# Ranking minibinder variants against tellurite resistance protein TerB

Target, TerB: MEDTDLVASLIPAIEQQLESPETPFVKKTYERLMKDEETDEEDVLYMMAICLADESNRMFIDKRDFDIARYKELLDALPEIPQG

Starting binder: SEEERYASKWIWIIIAKQVAEIIIKVAEEGLAKVEAKIAAGGTPELEEMKKLLLMIRKDHQAFEKELIEALKELDRNH

Here is the predicted structure of the unmutated complex.
């Protein structure tokens, strides 16, 4: 697992969330970031995967449920990357 | 409200299940690579890596099973 990019591995999960009516805030973030014509779609998806990885890692480290409110906050802050 | 809490439970479980499935897949890919390296000449470090990957896969498979059951329970109570 040392050479595996786990963040990139989560991009399919972001793509599933974009198609899901249950997570409309994910699609809203994607659409907001894609308005910048200089931003490549791959970069948008990667940034969103960083947010998913960050909250998922917190969930496992802190042994708690996935925090939807925190996930939304991380997504809303993009393109500012979580540094934690 | 109870409706908002119910929807929040659905959403977090679905997302957690997506992540668990990906981690299982990554662990399975890592196991295939580590086992190939062990067959070519094992080391204690490779054996410890295999043990870790097996534990990761097992734990996340059990977690995913719990999430599936949680979704069924939410569906029955709604």
């Amino acid at each position: 697992m040392e050479d595996t990019d786990l963040v990139a591995s989560l991009i399919p999960a972001i793509e599933q969330q974009l198609e899901s009516p249950e997570t409309p805030f994910v699609k809203k973030t994607y659409e907001r970031l894609m308005k910048d014509e200089e931003t490549d779609e791959e970069d948008v998806l990667y940034m969103m995967a960083i947010c998913l990885a960050d909250e998922s890692n917190r969930m496992f480290i802190d042994k708690r449920d996935f925090d939807i409110a925190r996930y939304k906050e991380l997504l809303d802050a993009l393109p500012e990357i979580p540094q934690g | 409200s109870e409706e908002e809490r119910y929807a929040s439970k659905w959403i977090w479980i679905i997302i957690a299940k997506q992540v668990a499935e990906i981690i299982i897949k990554v662990a399975e890919e890592g196991l295939a690579k580590v086992e190939a390296k062990i067959a070519a000449g094992g080391t204690p470090e490779l054996e410890e890596m295999k043990k870790l990957l097996l534990m990761i896969r097992k734990d996340h498979q059990a977690f995913e099973k719990e999430l599936i059951e949680a979704l069924k329970e939410l569906d029955r109570n709604h």

All structures and binding outcomes here were predicted by computation rather than measured.

## I15W + H60Y

The first mutant changed binder Ile15 in helix 1 and His60 in helix 2. Neither had assignable contacts, because the starting design could not be placed reliably on TerB. Predicted affinity worsened, and the placement remained uncertain.

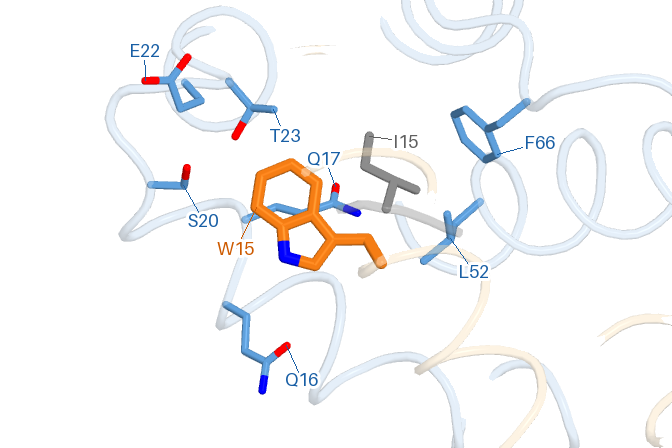
I15W near target Gln17, Thr23 and Phe66, with the old side chain gray, the new one orange and target residues blue. Dashes in these pictures mark polar contacts in a single prediction; the description keeps to bonds found in a majority of the models.

## Q18N + A27Y

This pair shortened Gln18 and enlarged Ala27 in helix 1 of the starting binder. The mutant was predicted to bind more weakly than the start, with no dependable contacts to explain why.

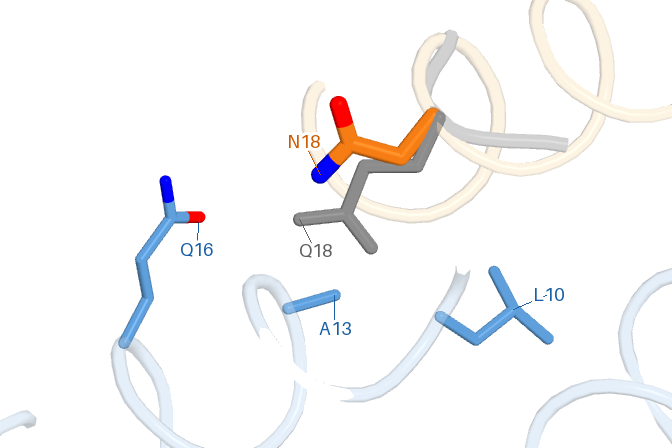
Q18N near target Leu10, Ala13 and Gln16, with the old binder laid onto the new pose.

## I11W + A16G

Next, binder helix 1 received a bulky ring at Ile11 and lost the methyl group of Ala16. This hurt predicted binding. Glycine may have loosened the helix, but the model was too uncertain to tell.

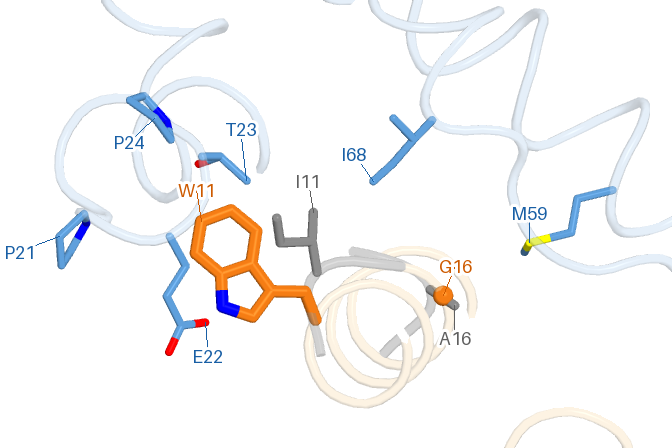
I11W + A16G near target Glu22, Met59 and Ile68.

## A16F + I22L + V26L + H60L

Hydrophobic substitutions at binder Ala16, Ile22 and Val26 in helix 1 and His60 in helix 2 hurt modelled binding. No clear binding mode emerged, and the starting design remained the current lead.

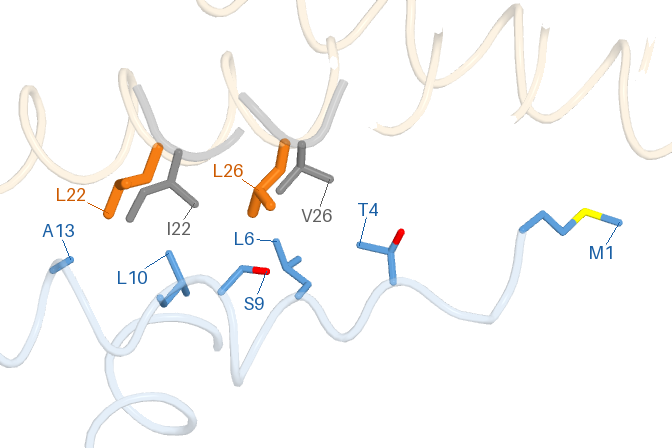
I22L + V26L near target Met1, Leu6, Leu10 and Ala13.

## W10R + W12G

Replacing binder Trp10 and Trp12 in helix 1 was predicted to strengthen binding greatly, and this mutant became the current lead. The complex was now well defined: binder Gly12 grazed target Phe66 and Ile68, while binder Arg10 made no consistent contact. Removing bulk at position 12 probably let the helix approach, although neither substitution was tested alone.

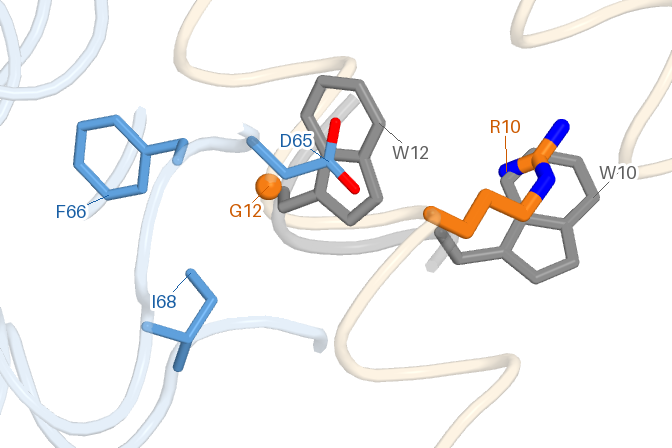
W10R + W12G with target Asp65, Phe66 and Ile68.

## V19G + D59Y

Binder Val19 in helix 1 rested against target Leu10, Leu52 and Ser56, and Asp59 in helix 2 brushed target Phe60. With both replaced, predicted affinity fell sharply and the placement became unreliable. Glycine probably left a hydrophobic patch unfilled.

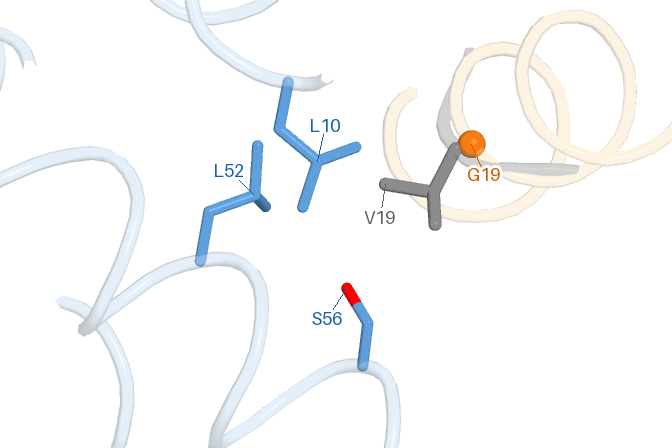
V19G near target Leu10, Leu52 and Ser56, with the mutant laid onto the earlier design's pose.

## I11Y + F63L

Binder Ile11 in helix 1 lay against target Glu22, and Phe63 in helix 2 covered target Met59 and Phe60. The double mutant was predicted to bind far more weakly than the current lead.

Binder Tyr11 hydrogen-bonded to target Ser20, and binder Ala16 and Asp59 gained packing, but Leu63 only skimmed its two partners. The lost aromatic coverage may have outweighed those gains.

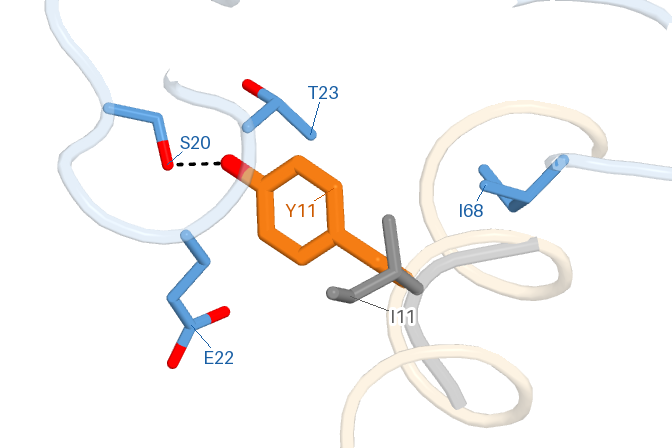
I11Y near target Ser20, Glu22, Thr23 and Ile68.

## I15T + V26I

In binder helix 1, Ile15 nestled among target Gln17, Phe66 and Tyr71, and Val26 met target Met1. Substituting both badly hurt predicted binding and left no trustworthy complex. Small, polar threonine may have suited the aromatic patch poorly.

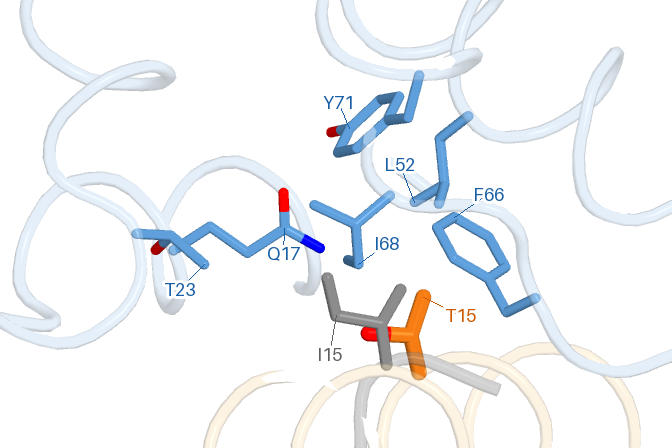
I15T near target Gln17, Phe66 and Tyr71.

## S8A + I11A

In binder helix 1, Ser8 grazed target Ile68 and Ile11 leaned on target Glu22. Alanine at both positions helped predicted binding, and the pair was carried forward.

Binder Ala8 kept its light contact, while Ala11 now sat against target Ile68. Binder Ile14 and Ile15 gained packing with target Glu22 and Thr23, respectively, although binder Lys9 lost its salt bridge to target Asp65. A smaller residue at position 11 plausibly let the helix settle better.

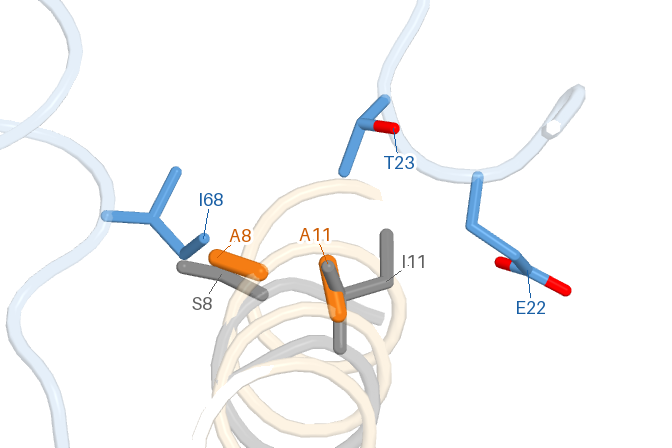
S8A + I11A near target Glu22, Thr23 and Ile68.

## I15Y + A16G

Binder Ile15 contacted target Gln17, Thr23, Phe66 and Tyr71, and its neighbor Ala16 met target Met59. These substitutions were predicted to weaken binding greatly, and the docking became uncertain. Tyrosine may have crowded the site while glycine destabilized the helix.

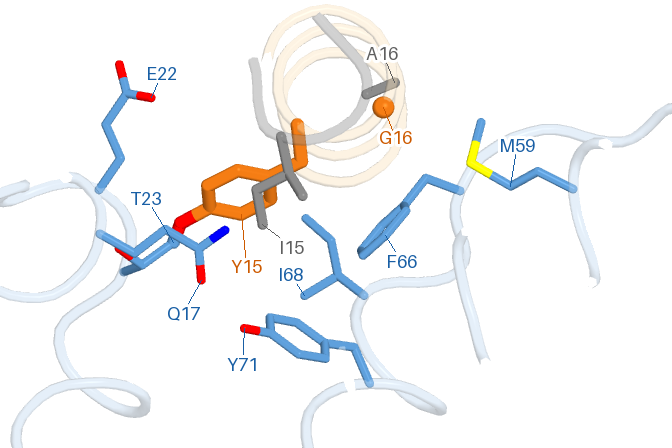
I15Y + A16G near target Gln17, Met59, Phe66 and Tyr71.

## A8F + I14N + I15W + A16F

This mutant also changed binder Ile15 and Ala16, along with Ala8, which brushed target Ile68, and Ile14, which lay on target Glu22. Predicted affinity dropped steeply, and no reliable arrangement remained. Three new aromatic side chains were probably too bulky for this face of helix 1.

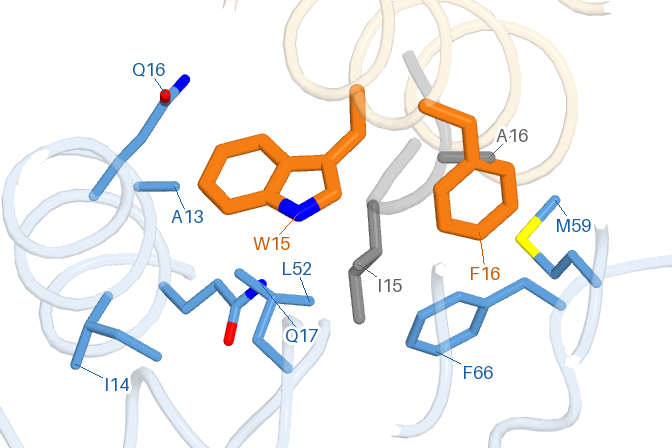
I15W + A16F near target Gln17, Leu52, Met59 and Phe66.

## A8S + Q18M + V19A + F63I

Binder Gln18 hydrogen-bonded to target Gln16 and Gln17. Binder Ala8 grazed target Ile68, Val19 covered the patch around target Leu10, and Phe63 met target Met59. The fourfold mutant was predicted to bind much more weakly than the current lead. Its placement was unclear, perhaps because hydrogen bonding and hydrophobic bulk were removed together.

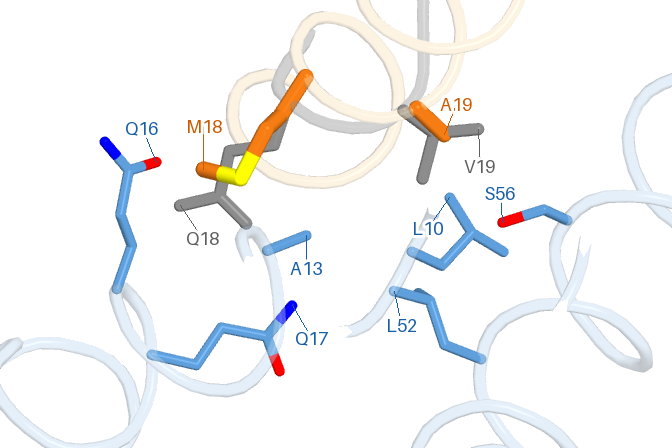
Q18M + V19A near target Leu10, Gln16, Gln17 and Leu52.

## G12A + A16Y + K37E + L46A

Binder Gly12 lay near target Phe66 and Ile68, and Ala16 against target Met59. Binder Lys37 in helix 1 and Leu46 in helix 2 had no lasting target contact. Changing all four severely hurt predicted binding and left the complex ill defined. Crowding at positions 12 and 16 was one plausible cause.

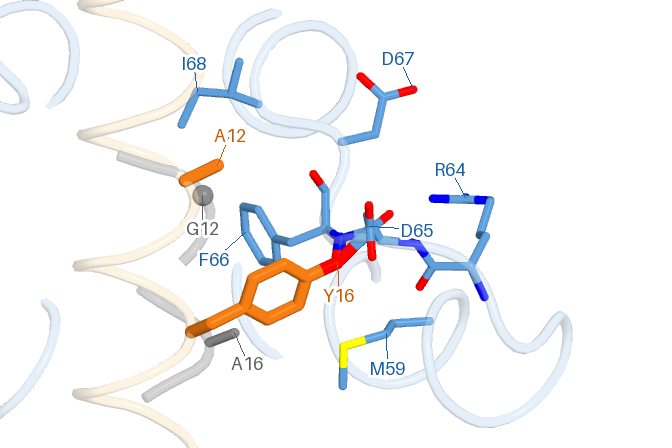
G12A + A16Y near target Met59, Phe66 and Ile68.

## R10L + Q18M

In the current lead, binder Arg10 formed a salt bridge with target Glu22, and Gln18 hydrogen-bonded to target Gln16 and Gln17. Making both nonpolar hurt computed binding greatly. The binder no longer docked convincingly, possibly because neither replacement could supply those polar links.

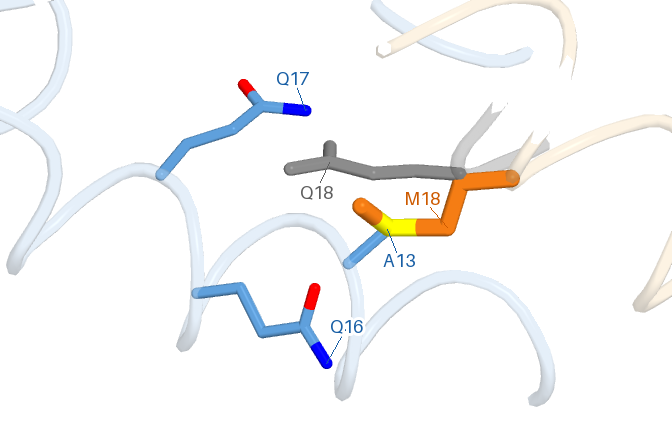
Q18M near target Ala13, Gln16 and Gln17.

## A8S + I23L + G30E + L52I

Binder Ala8 brushed target Ile68, while binder Ile23 and Gly30 in helix 1 and Leu52 in helix 2 had no regular target partners. The four substitutions were predicted to strengthen binding, and all entered the current lead.

Binder Glu30 lay against target Met1 and hydrogen-bonded to its backbone and to target Thr4. Binder Leu23 and Val19 gained contact with target Phe60, and Val26 with target Leu6. Contacts at binder positions 8 and 52 were unchanged, so the benefit probably came from the new polar anchor and wider hydrophobic packing.

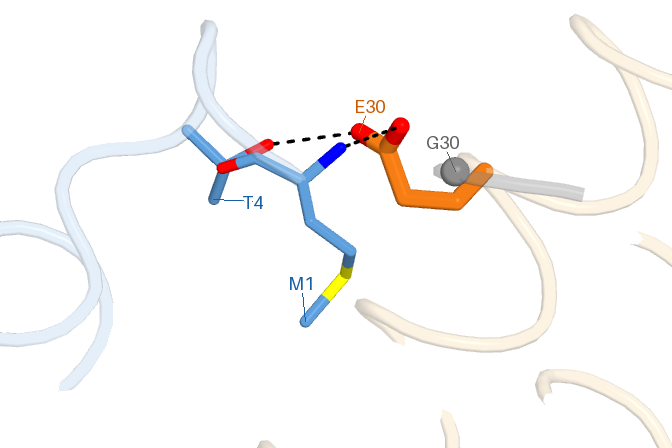
G30E near target Met1 and Thr4.

## G12Y + V26L

Binder Gly12 skimmed target Phe66 and Ile68, and Val26 rested on target Leu6. With both enlarged, predicted affinity worsened greatly and the binding mode became uncertain. Tyrosine at position 12 may have obstructed the helix, as tryptophan seemed to do.

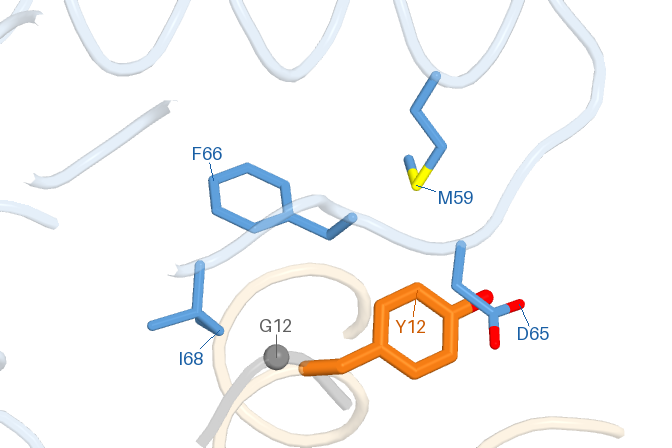
G12Y near target Met59, Asp65, Phe66 and Ile68.

## S8M + L53F

Binder Ser8 lightly touched target Ile68, and Leu53 in helix 2 sat against target Met1. This mutant was predicted to bind far more weakly than the current lead.

Binder Met8 engaged target Ile68, but Phe53 found no stable partner. Binder Ile14 lost its packing with target Glu22, as did Val19 and Leu23 with target Phe60, suggesting that the larger residues had shifted the interface.

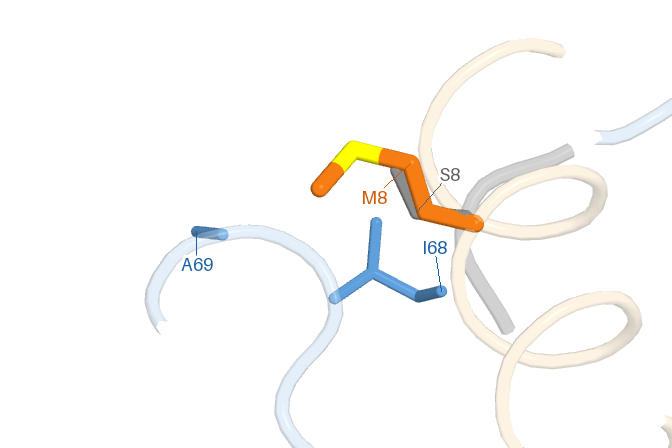
S8M near target Ile68 and Ala69.

## I14V + I15V

Binder Ile14 contacted target Glu22, and Ile15 occupied the site around target Phe66 and Tyr71. Trimming both to valine left predicted binding about the same, so the current lead stayed.

Binder Val14 only grazed target Glu22. Val15 kept target Gln17 and Phe66 and exchanged Thr23 and Tyr71 for Ile68. Valine's similar branched, nonpolar shape probably preserved enough packing.

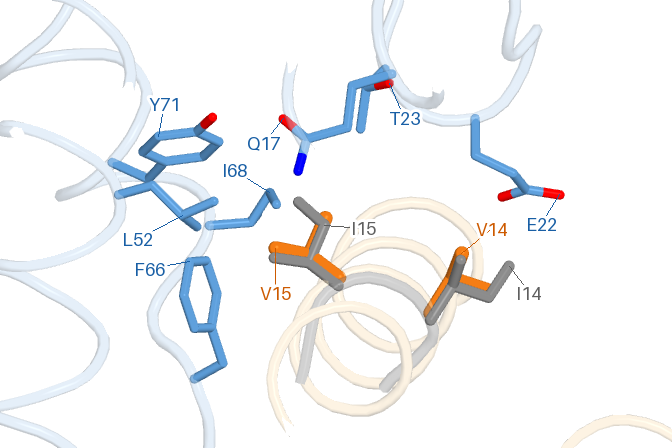
I14V + I15V near target Gln17, Glu22, Phe66 and Ile68.

## I22H + E30Y + L53V + H60M

In binder helix 1, Ile22 covered target Ser9, Leu10 and Ala13, and Glu30 held target Met1 and Thr4. In helix 2, Leu53 met target Met1 and His60 met target Phe60. Replacing all four hurt predicted binding.

Binder His22 lay against target Pro12 and Ala13 and hydrogen-bonded to target Gln16, while Met60 retained target Phe60. However, binder Tyr30 merely brushed target Met1, and Val53 and Val26 lost their packing. A looser hold on the target's N-terminus was the likely cost.

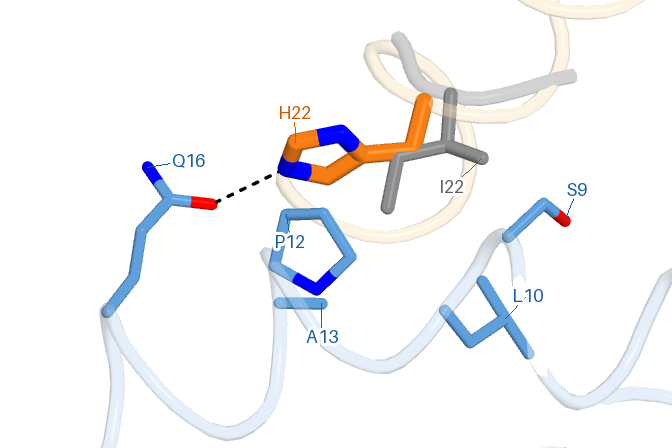
I22H near target Ser9, Leu10, Pro12, Ala13 and Gln16.

## The final design

The best design carried W10R + I11A + W12G + I23L + G30E + L52I, with position 8 back at serine. It had a confidently modelled interface and was predicted to bind far better than the start.

Final binder: SEEERYASKRAGIIIAKQVAEILIKVAEEELAKVEAKIAAGGTPELEEMKKILLMIRKDHQAFEKELIEALKELDRNH

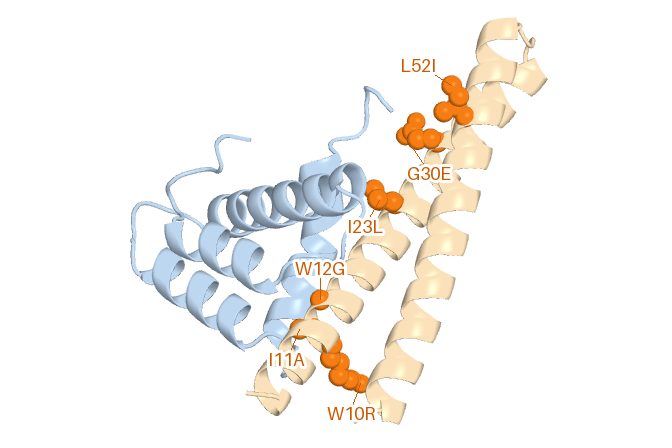
The final complex, with TerB pale blue, the binder pale orange and side chains that differ from the start as orange spheres.

## What TerB wants from a binder

Because substitutions always came in groups, preferences at single positions remained inferences. The predictions favored an aliphatic stripe along binder helix 1: isoleucine or valine at position 15 against target Phe66, Val19 and Ile22 around target Leu10, Leu23 on target Phe60, and Val26 on target Leu6. Binder helix 2 supported it with Leu53 on target Met1, His60 on target Phe60, and Phe63 across target Met59 and Phe60.

They also favored small residues where the binder approached closely, namely Ala11, Gly12 and Ala16. Polar links completed the interface, from binder Arg10 to target Glu22, Gln18 to target Gln17, and Glu30 to target Met1 and Thr4.

The predictions argued against aromatic bulk at binder positions 11, 12, 15, 16 and 53, against shrinking Val19 or Phe63, and against trading the polar links for hydrophobic side chains.